Biochemist: The target is the flagellar assembly factor FliW from Clostridium acetobutylicum: MKLETQYHGIIEYNENNIINLVKGMSGFENLKKFILVGIENNEVFSLFHSMEDKETAFIVSSPFYVKADYEVNLSEELVKELKIDSEKDVLIINTVNLSKDIKKMTTNLGAPIIININKHLGKQIIISDDEKMIKYPMIHS

The starting design is a 70-residue minibinder: PLEIYEKLEKMLEEAMKKNFKSPKEFFEDIKKQLEEYAEENKDNEDVKEAVFFFISWIINLLMFGKLKLN

Here is the predicted structure of the unmutated complex.
């Protein structure tokens, strides 16, 4: 299957890459179908691209890469909504905030996207409004 | 760490002074230089990680129009 994009050319994907958001991302509530695909030679970042708008994409990363003790408590309601049966179903990704100064690049640890990788369901949830979590530094040193 | 990123930023600055016909040609040039730098320093995992991160950062800048080219 092929997705035509504005900035990433034609992206090949399969059914395992498809993520259906039960509620659209903050600021993009009308966009619910996404693909999650890797960036070649880069295990840290992935592309989370809308299947419904050629221009809408997010760079995402694992929160555990920047904060090993990162915690997300999944409510019973969210577990049911995403049809989560096991911890092994769960992937957590966070959007990366772009800056022209790489040392100011941040990731939003306050609003993770929780994904059931086996059911292809996801939801962005808000766990913190703390500025230090919303704009968490990507570069440690 | 910071010294590696300072080096990479200088490489980007020099690439941005060149005249490219398209953002694609610019990206291919800087990516090649960064990958060559990583190969020259292949025993240094900090360089390898920084180069991968830096390339992805450039892609983001181009995708969202935050990088001004000639």
């Amino acid at each position: 299957m092929k997705l035509e994009t504005q900035y990433h050319g034609i992206i090949e994907y399969n059914e395992n890459n498809i993520i259906n958001l039960v509620k659209g991302m903050s600021g993009f509530e009308n966009l619910k179908k996404f693909i999650l695909v890797g960036i070649e030679n880069n295990e840290v970042f992935s592309l989370f691209h809308s299947m419904e708008d050629k221009e809408t994409a997010f760079i995402v990363s694992s929160p555990f890469y920047v904060k090993a003790d990162y915690e997300v408590n999944l409510s019973e309601e969210l577990v049911k909504e995403l049809k989560i049966d096991s911890e092994k179903d769960v992937l957590i990704i966070n959007t990366v905030n772009l800056s022209k100064d790489i040392k100011k690049m941040t990731t939003n640890l306050g609003a993770p996207i929780i994904i059931n990788i086996n059911k292809h369901l996801g939801k962005q949830i808000i766990i913190s409004d703390d500025e230090k979590m919303i704009k968490y530094p990507m570069i440690h040193s | 760490p910071l010294e590696i990123y300072e080096k990479l930023e200088k490489m980007l600055e020099e690439a941005m002074k060149k005249n490219f016909k398209s953002p694609k040609e610019f990206f291919e040039d800087i990516k090649k230089q960064l990958e060559e730098y990583a190969e020259e320093n292949k025993d240094n995992e900090d360089v390898k990680e920084a180069v991968f991160f830096f390339i992805s950062w450039i892609i983001n800048l181009l995708m969202f129009g935050k990088l001004k080219l000639n």

Where do they meet?

Structural biologist: Every structure and binding outcome here is computed, not measured. The binder's third helix lies across a hydrophobic surface that includes target F45, I59, L98, I102, M105 and I139. The target loops around N42 and K100 border it, and the binder's first helix reaches target I102, K103 and I139.

Biochemist: The first round is P1Q. How does it compare with the start?

Structural biologist: It is predicted to be neutral. The binder's N-terminal proline has no consistent contact with FliW, and glutamine only grazes target H140. The start remains the running best.

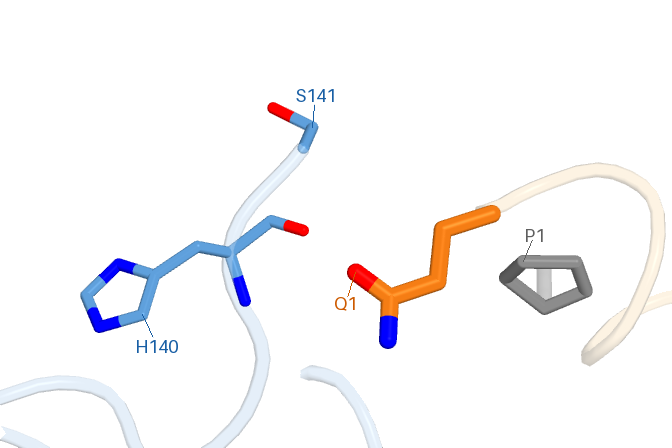
P1Q near target H140 and S141, with the old side chain in gray, the new one in orange and target residues in blue. Only one of the repeated predictions is pictured each time, with dashes for its possible hydrogen bonds; only those that persist from model to model count as bonds in the text.

Biochemist: What about I59V in the binder?

Structural biologist: It is predicted to bind far more tightly and becomes the running best. In the third helix, isoleucine has no lasting target contact, whereas valine rests against target N41 and N42. Binder F52 also gains target V44, while binder K66 loses target L98. The smaller side chain may let the helix settle differently, though these contacts hardly explain so large an effect.

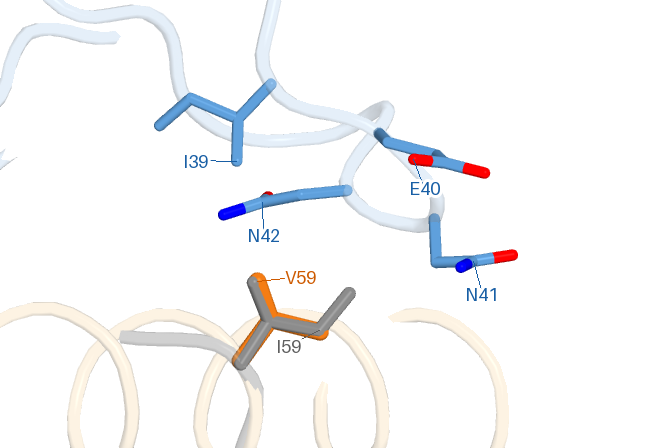
I59V beside target I39, E40, N41 and N42, with the old binder laid onto the new pose.

Biochemist: And F64I on top of that?

Structural biologist: Predicted binding is greatly reduced, so F64 stays. Near the end of the third helix, its ring spans target H8, I59 and L98, while isoleucine reaches only L98. Binder N60 also loses target I59. A short, branched side chain probably cannot cover this broad patch.

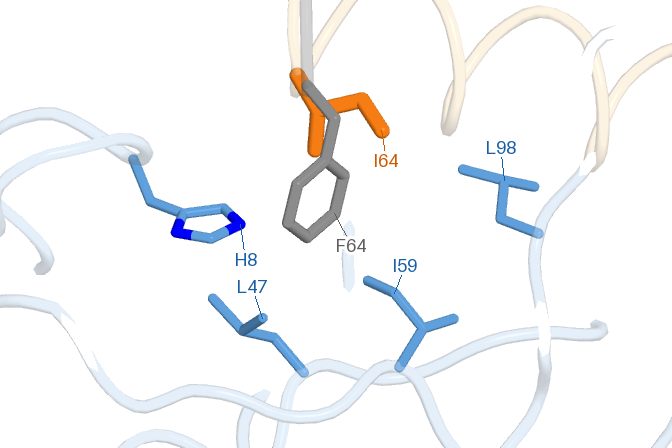
F64I with target H8, L47, I59 and L98.

Biochemist: The next round combines F52R, M63Q and K66Q.

Structural biologist: Together they are expected to help, and all are carried forward. In the third helix, R52 keeps the phenylalanine's contacts with target E43 and V44 and adds a salt bridge to E43. Q63 still touches target H8 but gives up I39, and Q66, in the following loop, lies against target K100 as the lysine does. Binder E49 also gains a hydrogen bond to target Y65. Pairing opposite charges at E43 and removing a positive charge beside K100 are both plausible benefits, but the round does not separate them.

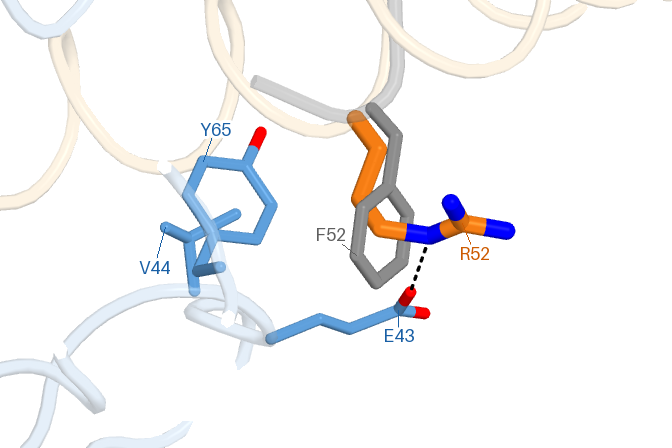
F52R with target E43, V44 and Y65.

Biochemist: What does Y5F do?

Structural biologist: Predicted binding is essentially unchanged, and Y5 stays. Either ring reaches from the first helix to target I102 and I139, which suggests that the hydroxyl contributes little.

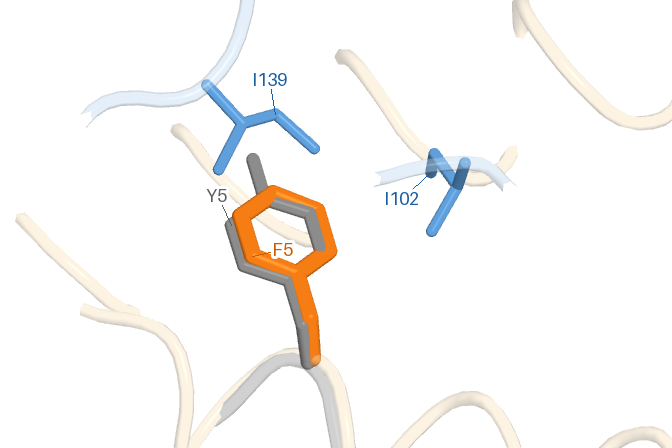
Y5F beside target I102 and I139.

Biochemist: How about F53L with N60L?

Structural biologist: The pair is predicted to stabilize the complex, giving a new running best. Both sit in the third helix. L53 meets the same target residues as phenylalanine: V44, F45, Y65, I102, M138 and I139. L60 gives up the asparagine's hydrogen bond to target N42 but remains against F45, I59 and L98. Those nonpolar neighbors should suit leucine, although neither substitution can be credited alone.

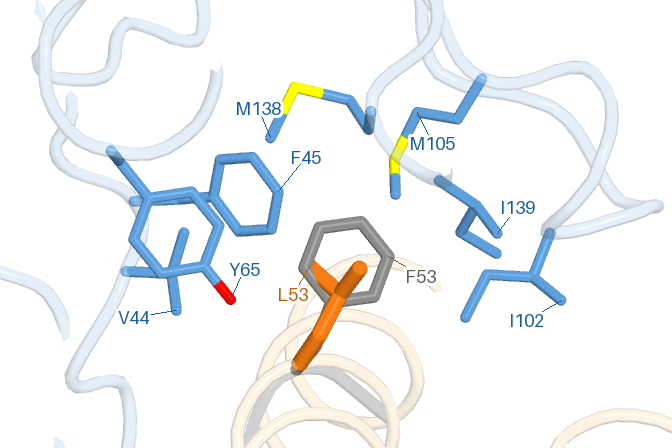
F53L among target V44, F45, Y65, I102, M105, M138 and I139.

Biochemist: Next come F27Y, R52I and W57I together.

Structural biologist: That variant is predicted to bind far more weakly and is set aside. W57, in the middle of the third helix, donates a hydrogen bond to the backbone of target S99 and lies along K100, D101, I102 and M105. Isoleucine cannot make that bond, and touches target F45, I102, M105 and I139. I52 loses the salt bridge to target E43, Y27 in the second helix loses the phenylalanine's contact with target N41, and the whole binder shifts. Losing the indole is a plausible cause, but it is not isolated here.

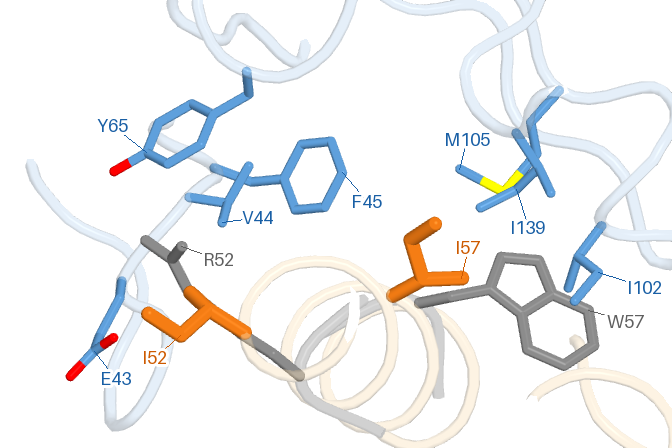
W57I and R52I with target E43, V44, F45, Y65, I102, M105 and I139.

Biochemist: What happens with R52K?

Structural biologist: The substitution is predicted to be neutral, so arginine stays. Lysine touches target E43 and V44 without forming the arginine's salt bridge, hinting that the bridge is dispensable.

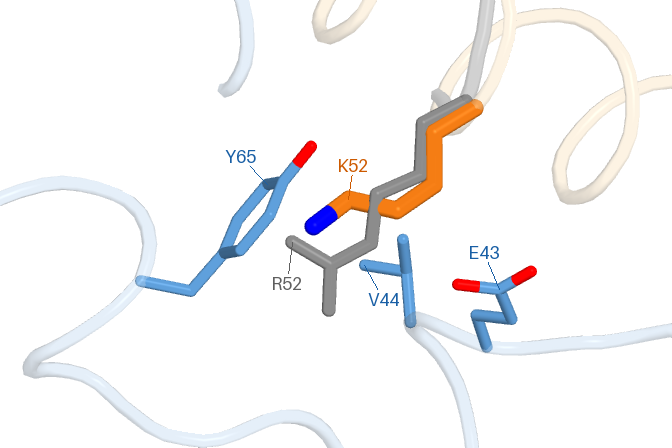
R52K near target E43, V44 and Y65.

Biochemist: And R52I by itself?

Structural biologist: Predicted binding is again about the same, and the running best stands. Isoleucine leans on target E43 with no charge to pair with it, and binder E49 loses its hydrogen bond to target Y65. Water competes for such polar interactions, which may limit their worth. R52I alone therefore does not account for the large predicted loss when it accompanies F27Y and W57I.

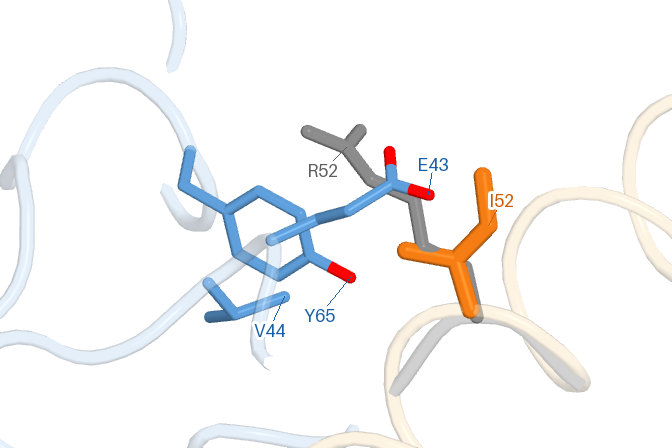
R52I near target E43, V44 and Y65.

Biochemist: What does Q66Y change?

Structural biologist: It is expected neither to help nor to hurt, and Q66 is kept. Tyrosine retains the glutamine's contact with target K100 and adds L98, while binder F64 trades target H8 for Y7. Extra contact from this loop brings no evident gain.

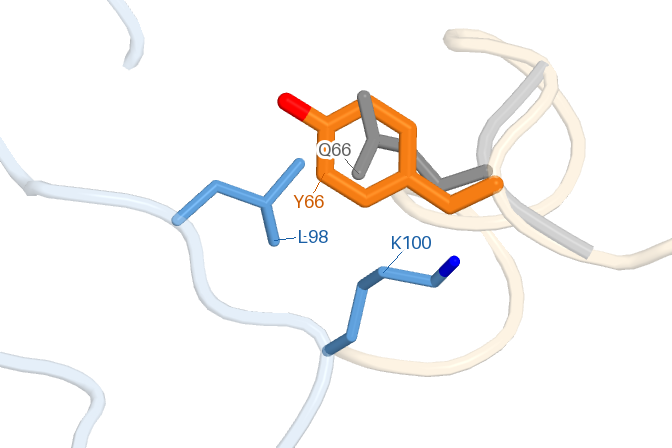
Q66Y beside target L98 and K100.

Biochemist: How does the round with L2Y, F27M and W57Y fare?

Structural biologist: It is predicted to be deleterious, and none is kept. In the first helix, Y2 adds target I139 and S141 to the leucine's contact with K103. M27 loses target N41. Y57 hydrogen-bonds to the target backbone at K100 and I102 as well as S99, and its ring touches L98, I102 and M105, but it lacks the tryptophan's packing against K100 and D101. The added hydrogen bonds do not ensure a better prediction, though the loss cannot be assigned to one substitution.

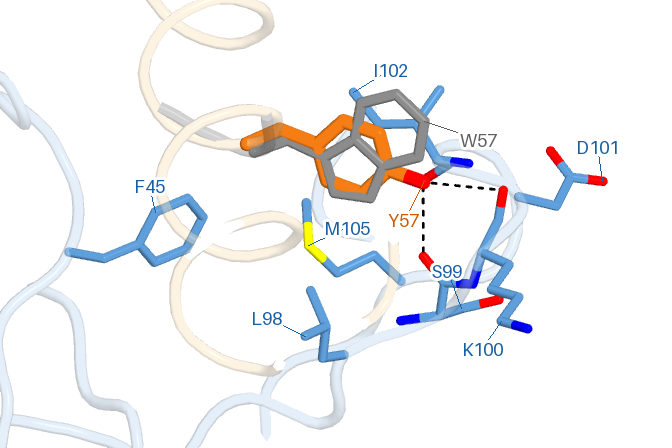
W57Y with target F45, L98, S99, K100, D101, I102 and M105.

Biochemist: What about Q63L?

Structural biologist: Predicted binding is slightly improved, making this the running best. Leucine gives up the glutamine's hydrogen bond to target H8 but still rests on that residue, and it reaches target I39, as the earlier methionine does. The added nonpolar contact may just outweigh the lost bond.

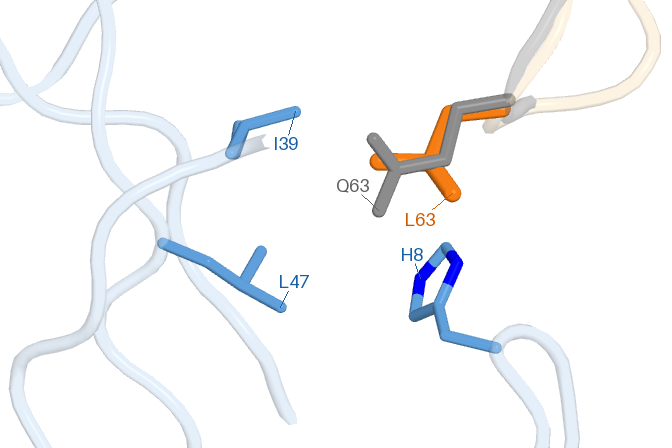
Q63L near target H8, I39 and L47.

Biochemist: And Y5L together with W57Y?

Structural biologist: They are predicted to destabilize the complex greatly, so neither is adopted. L5 keeps target I102 but exchanges I139 for K103. Y57 again bonds to the backbone of target S99, K100 and I102 while losing the packing against K100 and D101, and binder L63 loses target H8. Every variant lacking W57 is predicted to bind more weakly, which suggests that the large indole fits this loop well, but each carries other substitutions too.

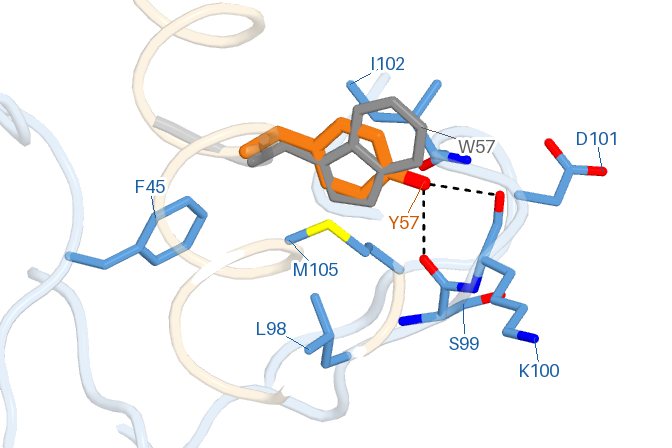
W57Y among target F45, L98, S99, K100, D101, I102 and M105.

Biochemist: V59I puts the binder's starting residue back. What follows?

Structural biologist: It is predicted to be neutral, and valine stays. Valine touches target N41 here, and isoleucine now reaches both N41 and N42, while binder F27 and S56 lose some contact with that loop. The large predicted benefit of I59V thus seems to depend on the surrounding sequence, and the contacts do not show why.

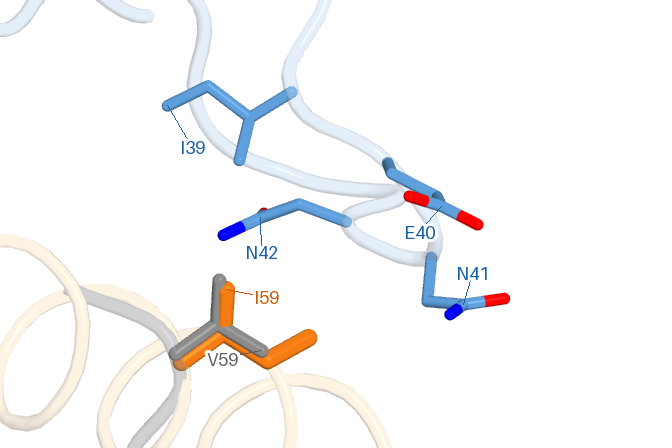
V59I beside target I39, E40, N41 and N42.

Biochemist: What about L60I with Q66K?

Structural biologist: That pair is expected to hurt and is dropped. Like leucine, I60 touches target F45, I59 and L98, and like glutamine, K66 touches target K100. However, binder F64 loses target L98, and binder S56 no longer rests against target N42. Branching close to the backbone may disturb the neighbors of position 60, or the lysine may repel K100. The round cannot distinguish these.

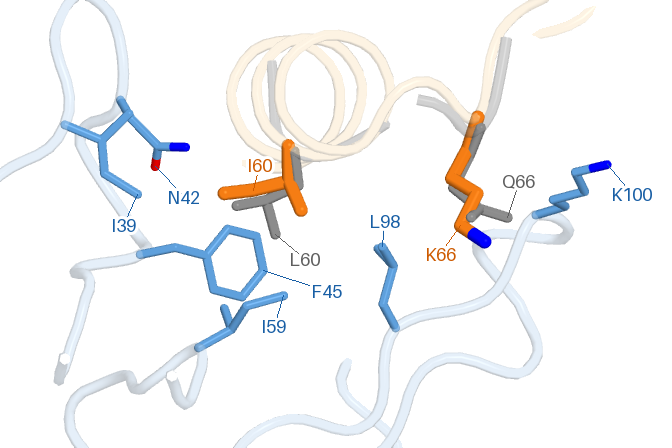
L60I and Q66K with target I39, N42, F45, I59, L98 and K100.

Biochemist: And Y5S?

Structural biologist: It is predicted to bind more weakly, so tyrosine stays. The ring lies against target I102 and I139, whereas serine only brushes those residues and K103. Since phenylalanine is tolerated, the missing nonpolar bulk is the likely cause.

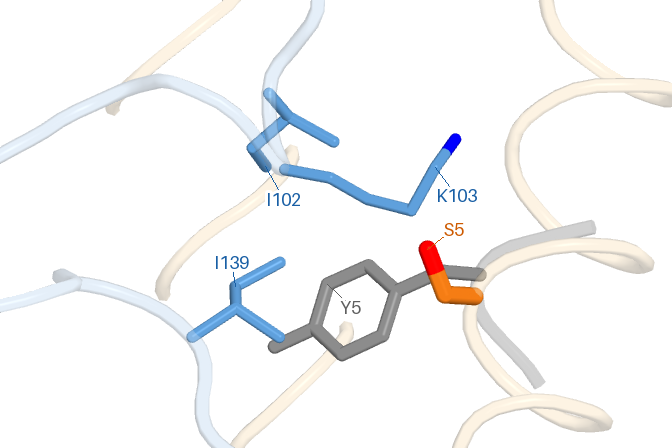
Y5S near target I102, K103 and I139.

Biochemist: Which design comes out best overall?

Structural biologist: The one that differs from the start by F52R, F53L, I59V, N60L, M63L and K66Q. It is predicted to bind far more tightly than the start, and its interface is modelled with confidence: PLEIYEKLEKMLEEAMKKNFKSPKEFFEDIKKQLEEYAEENKDNEDVKEAVRLFISWIVLLLLFGQLKLN

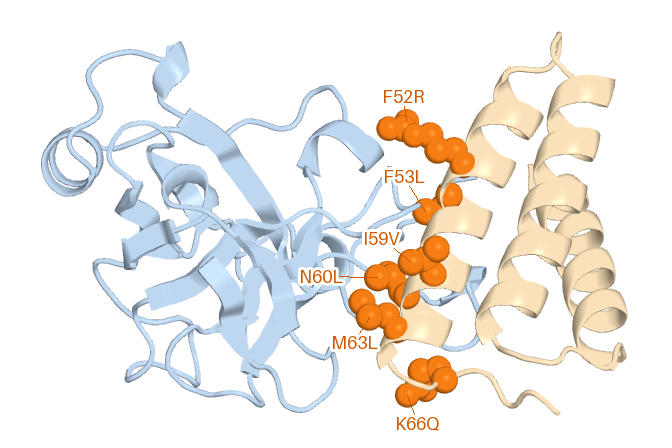
The whole final complex, with the target in pale blue, the binder in pale orange and side chains that differ from the start as orange spheres.

Biochemist: So what does FliW want from a binder?

Structural biologist: The predictions favor a largely hydrophobic face on the third helix. Binder L53 and L60 flank target F45, the aromatic F64 spans target H8, I59 and L98, and W57 lies along the target's K100 loop, bonded to the backbone of S99. Leucine is slightly preferred to glutamine at binder position 63, and position 5 is well served by an aromatic ring against target I102 and I139. At the polar edge, binder S56 hydrogen-bonds to target N42 and E43, though no round varies it.

Binder position 52 accepts arginine, lysine or isoleucine, and 66 accepts glutamine or tyrosine. Valine is the safer choice at 59, although its advantage depends on context. The predictions argue most directly against isoleucine at 64 and serine at 5. On the evidence of combined substitutions only, they also disfavor replacing W57, and pairing isoleucine at 60 with lysine at 66.